Mutating a minibinder against a DUF2007 domain-containing protein

The target is a DUF2007 domain-containing protein from Cyanobacteriota.

Target sequence: MSERVYYNPRMPLAVYRELAAHLQLLDGVSVRLLPQTCSHFDYGLSQIAGIAVAVPPTLDRDAQARCEEILEHYGLQHGGWQC

Starting binder sequence: SNIREKFKKLESLVKTNILPEIKKEPGGKKAIKQAIINFKTFKKSYPKEYHKGLDKIIKLLENQ

A model of the two together, with the target as the first chain:
């Protein structure tokens, strides 16, 4: 099981939950939302700073490509992933 | 593992977690419409066995 973290400090909580819903349809994929911990005041910051995605080593190639496609779609709609 | 069980869990998450959070935010109606678009878009990438479950999620969102 490998875990990668995708950061976007401005993507809304509701969008992160929607993204998580899509990823959790993939066999054995699990996700964890990472709370925003920034200490300076920035009203554009989300409650969520990122999403950790754990992908099983047994995930087939098509499912891996689907995982990447989903992450890319949400990233592009919200200014990109910072990692 | 089981497609039916995955969609039972997903329907519950949409009803109890996703929809309540969307409705708290400004622009919640727009966010629901965007969620519908996203589920329809990714439905095409999933095997046909998933389409019935995805259609149920889409209909749940449309009924809001």

Every structure, and every verdict on whether binding rises, falls or holds, is computed rather than measured.

1. Q: Is N17E, in the binder's first helix, expected to enhance or reduce affinity? A: It is expected to enhance it. Binder N17 makes only a backbone hydrogen bond to target R17. Glutamate keeps that bond, rests against the arginine and forms a salt bridge with it, so pairing opposite charges probably explains the gain. Binder L13 also comes into contact with target A21. This mutant becomes the baseline, the best design so far, on which further mutations are made.

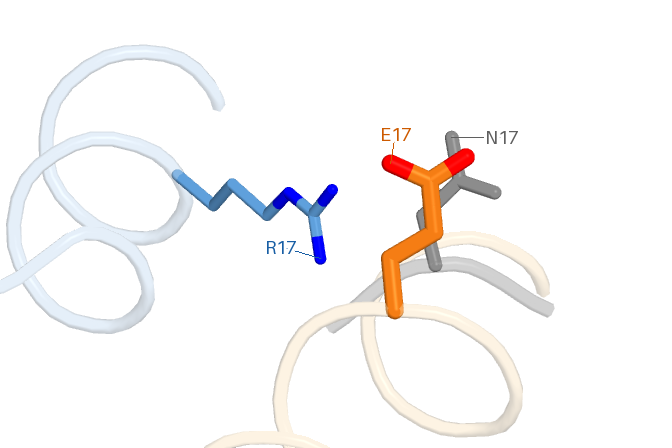
N17E beside target R17, with the old side chain gray, the new one orange and the target blue. The close-ups each come from a single predicted structure, whose polar contacts are dashed; some don't hold up in repeat predictions, and the text doesn't count them.

2. Q: The Q34S mutant and the baseline are predicted to bind about equally. True or false? A: True. In the binder's second helix, Q34 only grazes target Q77, and serine only grazes target E18. Neither side chain seems to contribute much, and the baseline keeps Q34.

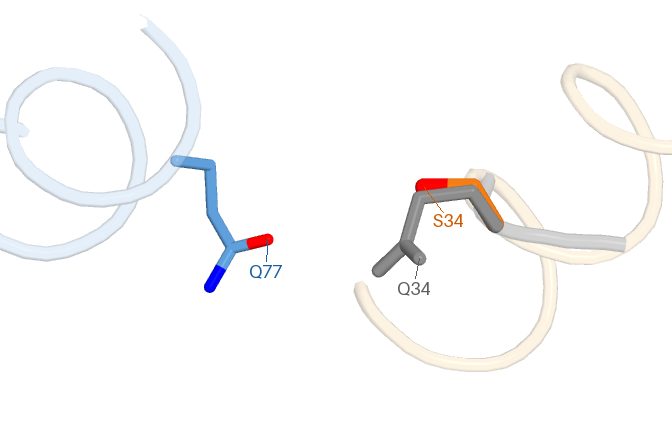
Q34S, shown with target Q77.

3. Q: How does the E17K and N38L double mutant compare with the baseline in predicted affinity? A: It falls far short. Lysine puts a positive charge beside target R17, where glutamate offered a negative one. In the second helix, leucine still lies against target H73 and Y74 but cannot make asparagine's hydrogen bonds to target E18 and H73. Repulsion and lost bonds could both matter, despite a new salt bridge from binder E21 to target R17. Neither mutation is kept.

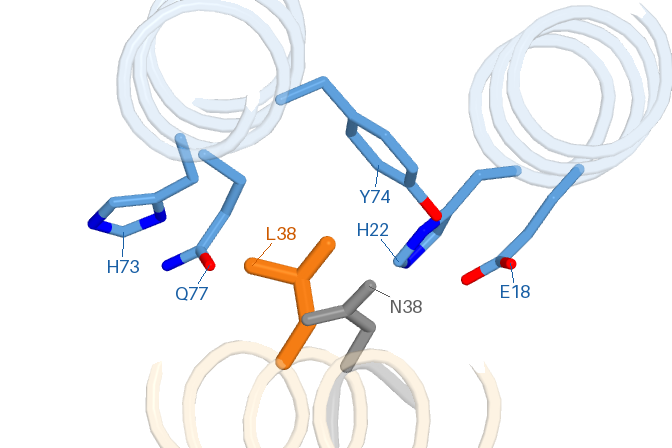
N38L among target E18, H22, H73, Y74 and Q77.

4. Q: What do N38H and F39L together do to binding? A: They are predicted to weaken it greatly. In the baseline, binder N38 hydrogen-bonds to target E18 and H73, while its neighbor F39 leans on target H22. The mutant cannot be placed reliably on the target, so there are no new contacts to interpret. The baseline stands.

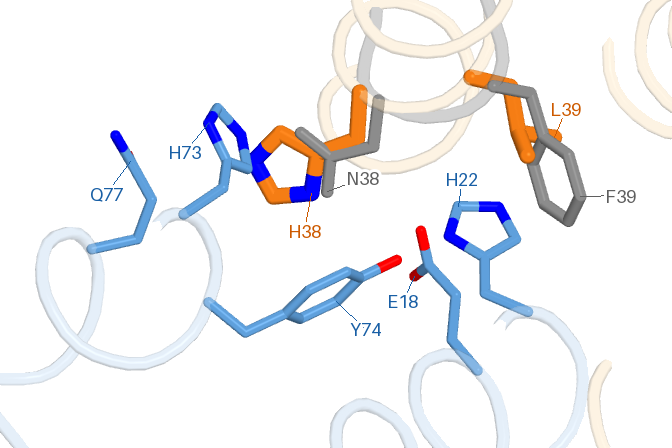
N38H and F39L with target E18, H22, H73, Y74 and Q77.

5. Q: If S45K were the only difference from the baseline, would predicted binding remain the same? A: Yes, roughly. At the end of the second helix, binder S45 contacts target R66 and hydrogen-bonds to target E69. Lysine keeps the arginine contacts and trades the bond to E69 for packing and a salt bridge. One polar interaction may simply be worth about as much as the other here. S45 stays.

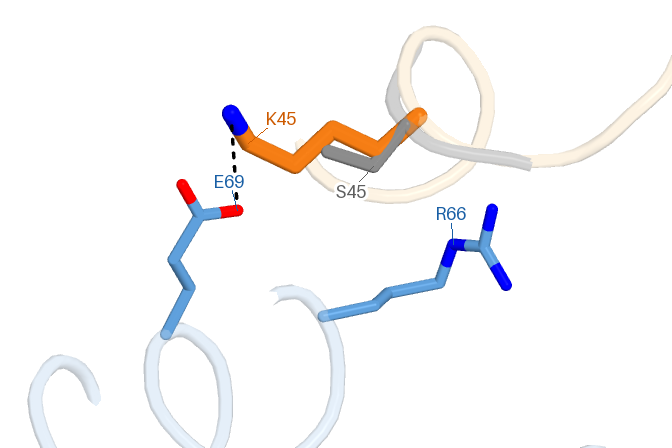
S45K beside target R66 and E69.

6. Q: Should we expect E21Y to raise or lower affinity? A: It is expected to lower it. Binder E21, in the first helix, sits against target L13 and A14. Tyrosine leaves both for target R17, and binder L13 loses touch with target A21. The bulky ring may fit this spot less well than a slender side chain. The mutation is dropped.

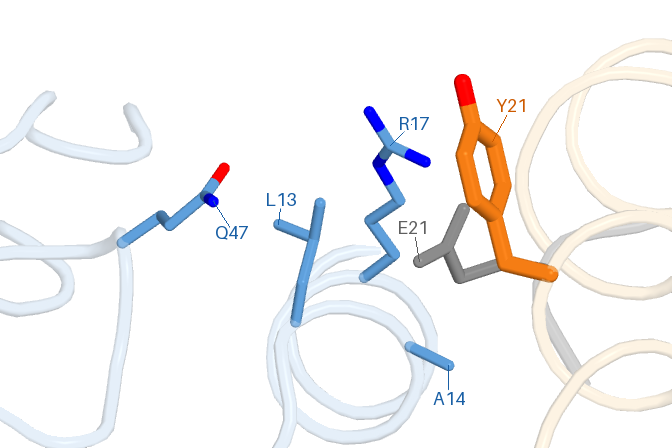
E21Y with target L13, A14, R17 and Q47.

7. Q: F39L alone leaves predicted binding about equal to the baseline's. True or false? A: False; the mutant is predicted to bind far worse. Leucine still touches target H22, but binder E17 loses its backbone bond and packing with target R17, and binder L13 parts from target A21. Phenylalanine's larger, flat side chain may help seat the binder so that its first helix engages too. F39 is retained.

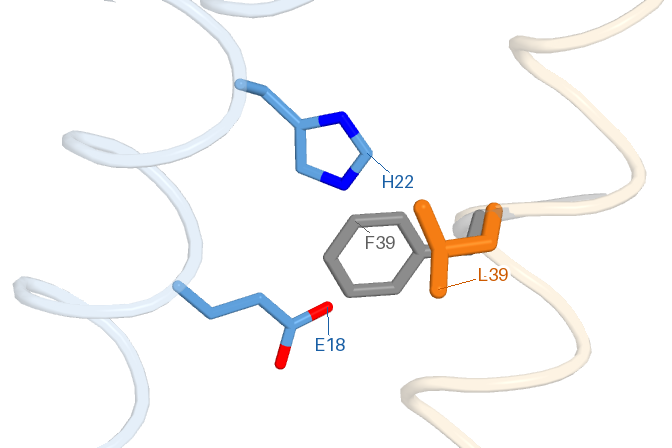
F39L beside target E18 and H22.

8. Q: How does a mutant carrying Q34M and F39Y measure up to the baseline? A: Its predicted affinity is much lower. Locally it gains contacts: methionine settles against target Q77, and tyrosine keeps target H22 while adding packing and a hydrogen bond with target E18. However, binder E17 loses its backbone bond and packing with target R17, and binder E21 leaves target L13. The new contacts may come at the first helix's expense, though neither mutation can be blamed alone. Both are discarded.

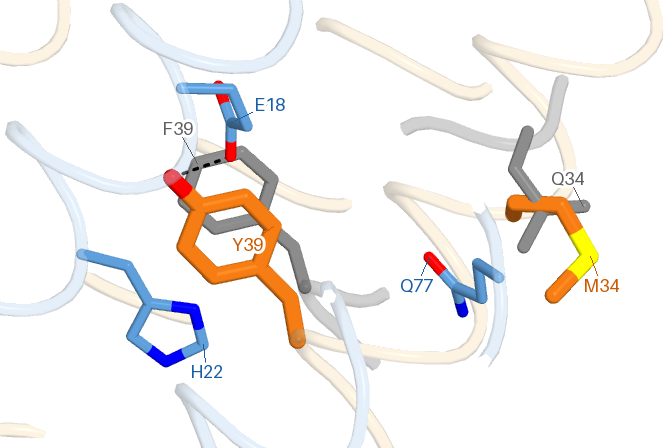
F39Y and Q34M with target E18, H22 and Q77.

9. Q: What does L13F, in the binder's first helix, do to binding? A: It strengthens predicted binding. Leucine reaches only target A21, whereas phenylalanine covers both A21 and target R17. The broad ring probably buries more surface along the arginine's long side chain. L13F joins N17E in the baseline.

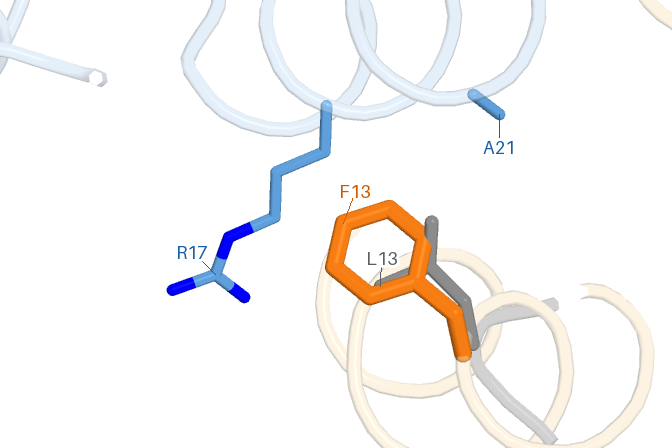
Binder L13F beside target R17 and A21.

10. Q: If I18K and I22M were the only differences, would predicted binding stay the same? A: No, it would drop sharply. In the first helix, binder I18 nestles against target R17 and E18, but lysine merely brushes target A14. Methionine loses even the light touch that binder I22 has on A14. Binder E21 also lets go of target L13 and A14, and binder E17 loses its backbone bond. Putting a charge in a packed position is a plausible cause, although it is not tested alone. The baseline is unchanged.

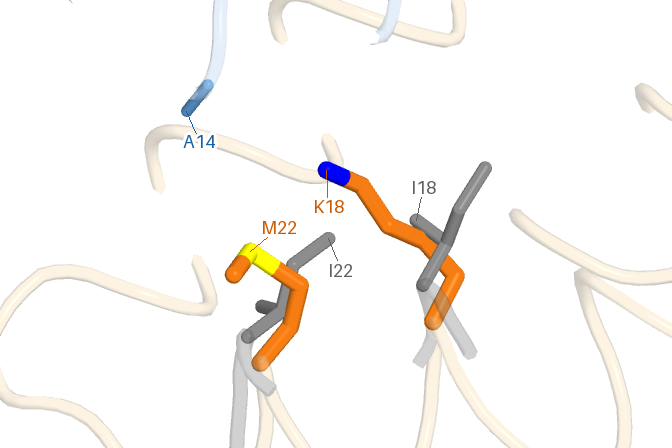
I18K and I22M near target A14, with the old binder laid onto the new pose.

11. Q: Is the pair F7D and E21S expected to enhance or reduce affinity? A: It is expected to reduce it. Binder F7, early in the first helix, makes a hydrophobic contact with target L25 that the short, charged aspartate does not. Serine keeps target A14 and hydrogen-bonds to target R17, but gives up target L13. Lost nonpolar contact at either site could account for the result. Neither mutation goes forward.

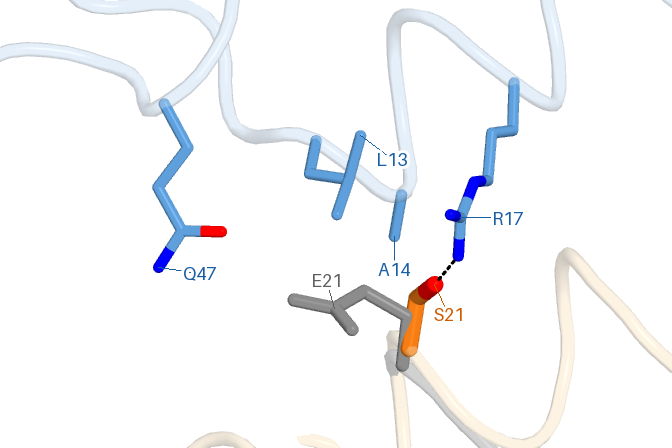
E21S with target L13, A14, R17 and Q47.

12. Q: A mutant with K6E and E17P matches the baseline in predicted binding. True or false? A: False; it is predicted to bind far worse, and no dependable model of its complex emerges. In the baseline, binder K6 bonds to the backbone of target L25 and forms a salt bridge with target D27, which glutamate would probably repel. Proline removes the charge that pairs with target R17 and may kink the first helix. Both mutations are set aside.

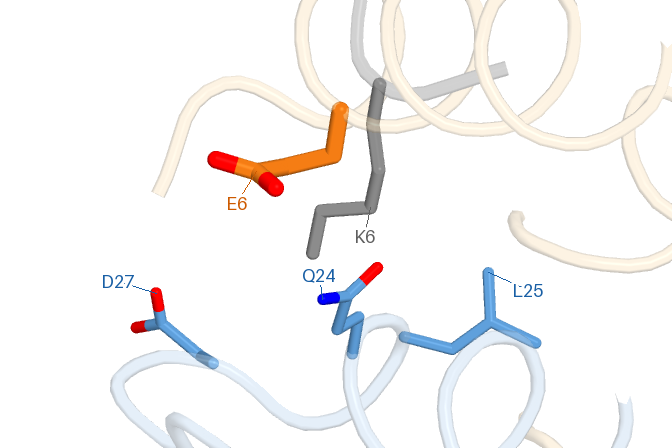
K6E near target Q24, L25 and D27.

13. Q: How does the E21Q and A35S double mutant compare with the baseline in predicted affinity? A: It outperforms the baseline. Glutamine preserves glutamate's packing against target L13 and A14. In the second helix, binder A35 hardly reaches target E18, whereas serine's hydroxyl hydrogen-bonds to it. Further hydrogen bonds appear from binder E25 to the backbone of target L13 and A14, and from binder N38 to target Q77. These bonds probably help, but the credit belongs to the pair. Both mutations enter the baseline.

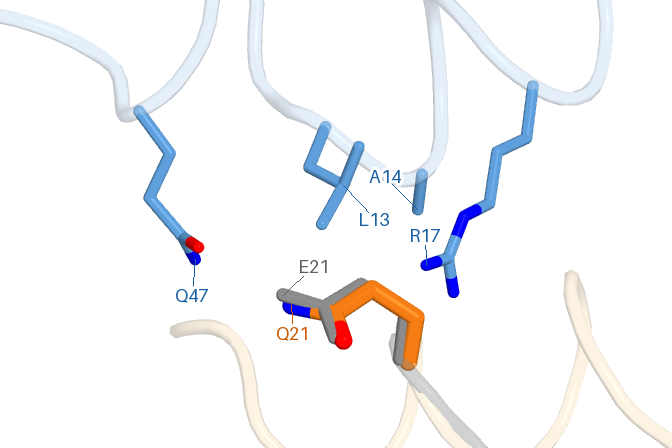
E21Q with target L13, A14, R17 and Q47.

14. Q: What do K30E and L54F do to binding? A: Together they are predicted to strengthen it. Binder position 30, in the second helix, has no lasting target contact before or after. In the third helix, L54 scarcely reaches target L25, while the larger phenylalanine presses against it. Elsewhere, binder N38 gains packing with target H73 and binder S45 a hydrogen bond to target R66, while binder Y46 loses its bond to the backbone of target H22. The added hydrophobic contact is a likely contributor, though the charge reversal may also matter. Both are carried forward.

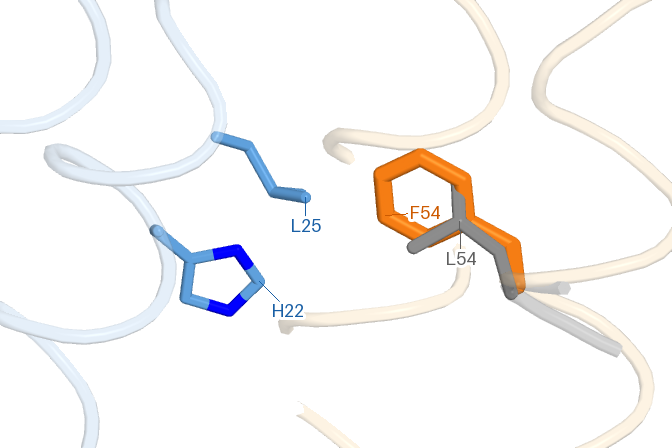
L54F beside target H22 and L25.

15. Q: With F39L and F42Y as the only changes, would predicted binding hold steady? A: No, it would fall steeply. In the baseline's second helix, F39 contacts target E18 and H22, and F42 sits among target H22, I70, H73 and Y74. The mutant's position on the target is too uncertain to read contacts from. F39L was very costly alone in an earlier baseline and may be so again. Neither mutation is adopted.

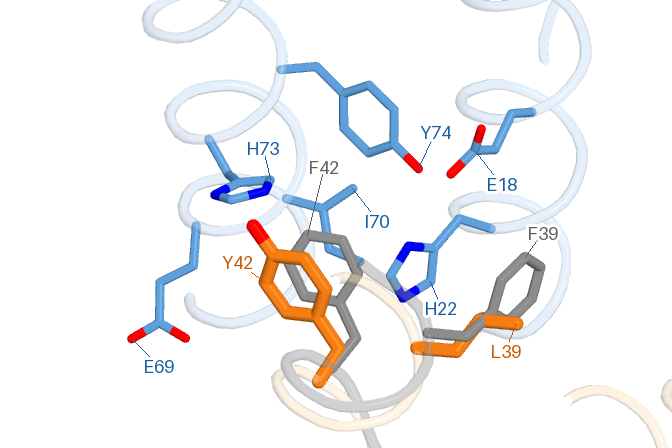
F42Y and F39L with target E18, H22, E69, I70, H73 and Y74.

16. Q: Is F42Y by itself expected to raise or lower affinity? A: It is expected to lower it, though less than the preceding pair. Tyrosine keeps target H22, I70 and H73 but loses Y74. Packing also disappears between binder N38 and target H73, and between binder F39 and target E18. The extra hydroxyl makes no hydrogen bond to the target and may nudge the ring out of place. F42 stays.

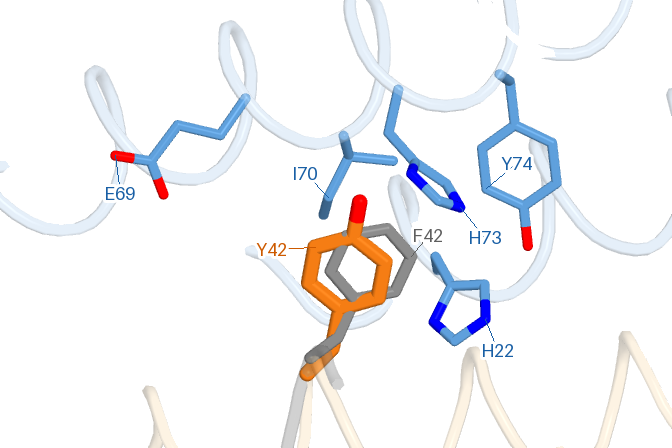
F42Y among target H22, E69, I70, H73 and Y74.

17. Q: The L19I and F54L double mutant is predicted to bind about as well as the baseline. True or false? A: False; predicted binding is weaker. Binder position 19, in the first helix, makes no sustained target contact with either residue. Leucine at 54 again only skims target L25, and binder F42 loses target Y74. This supports a role for the ring at 54, although an indirect effect of L19I cannot be excluded. The baseline is kept.

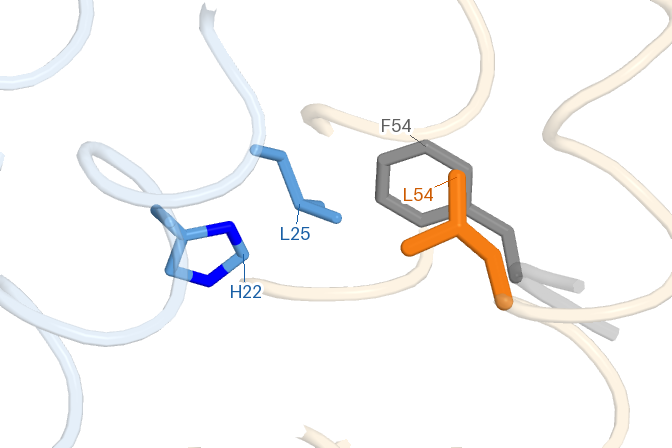
F54L beside target H22 and L25.

The best design overall is mutant 14, which carries L13F, N17E, E21Q, K30E, A35S and L54F. It is predicted to bind far better than the starting design, and its interface is modelled with confidence.

Final binder sequence: SNIREKFKKLESFVKTEILPQIKKEPGGKEAIKQSIINFKTFKKSYPKEYHKGFDKIIKLLENQ

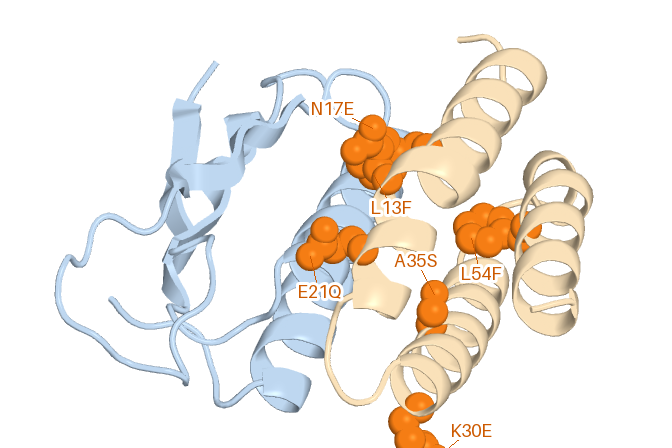
The final complex, with the target pale blue, the binder pale orange and the side chains that differ from the start as orange spheres.

The predictions favor a binder with a largely aromatic, hydrophobic face. Binder F39 and F42 flank target H22, with F42 extending to target I70, H73 and Y74. Binder F7, L10, Y46 and F54 gather around target L25, while binder F13 and I18 lie against target R17.

Around that face, they favor matched polar partners: glutamate at binder position 17 for target R17, lysine at 6 for target D27, and small hydrogen-bonding side chains at 35 and 38 for target E18 and, from 38, H73. Binder position 21 appears to suit a slender residue such as glutamine that rests on target L13 and A14. Binder positions 34 and 45 tolerate the single changes tried.

The predictions argue against leucine at binder position 39 and tyrosine at 21 or 42. With less certainty, because the mutations come in pairs, they also disfavor like charges facing target R17 or D27, charges at binder positions 7 and 18, proline at 17, replacing N38, tyrosine at 39 and leucine at 54. A new local contact is no guarantee of better predicted binding when contacts elsewhere are lost.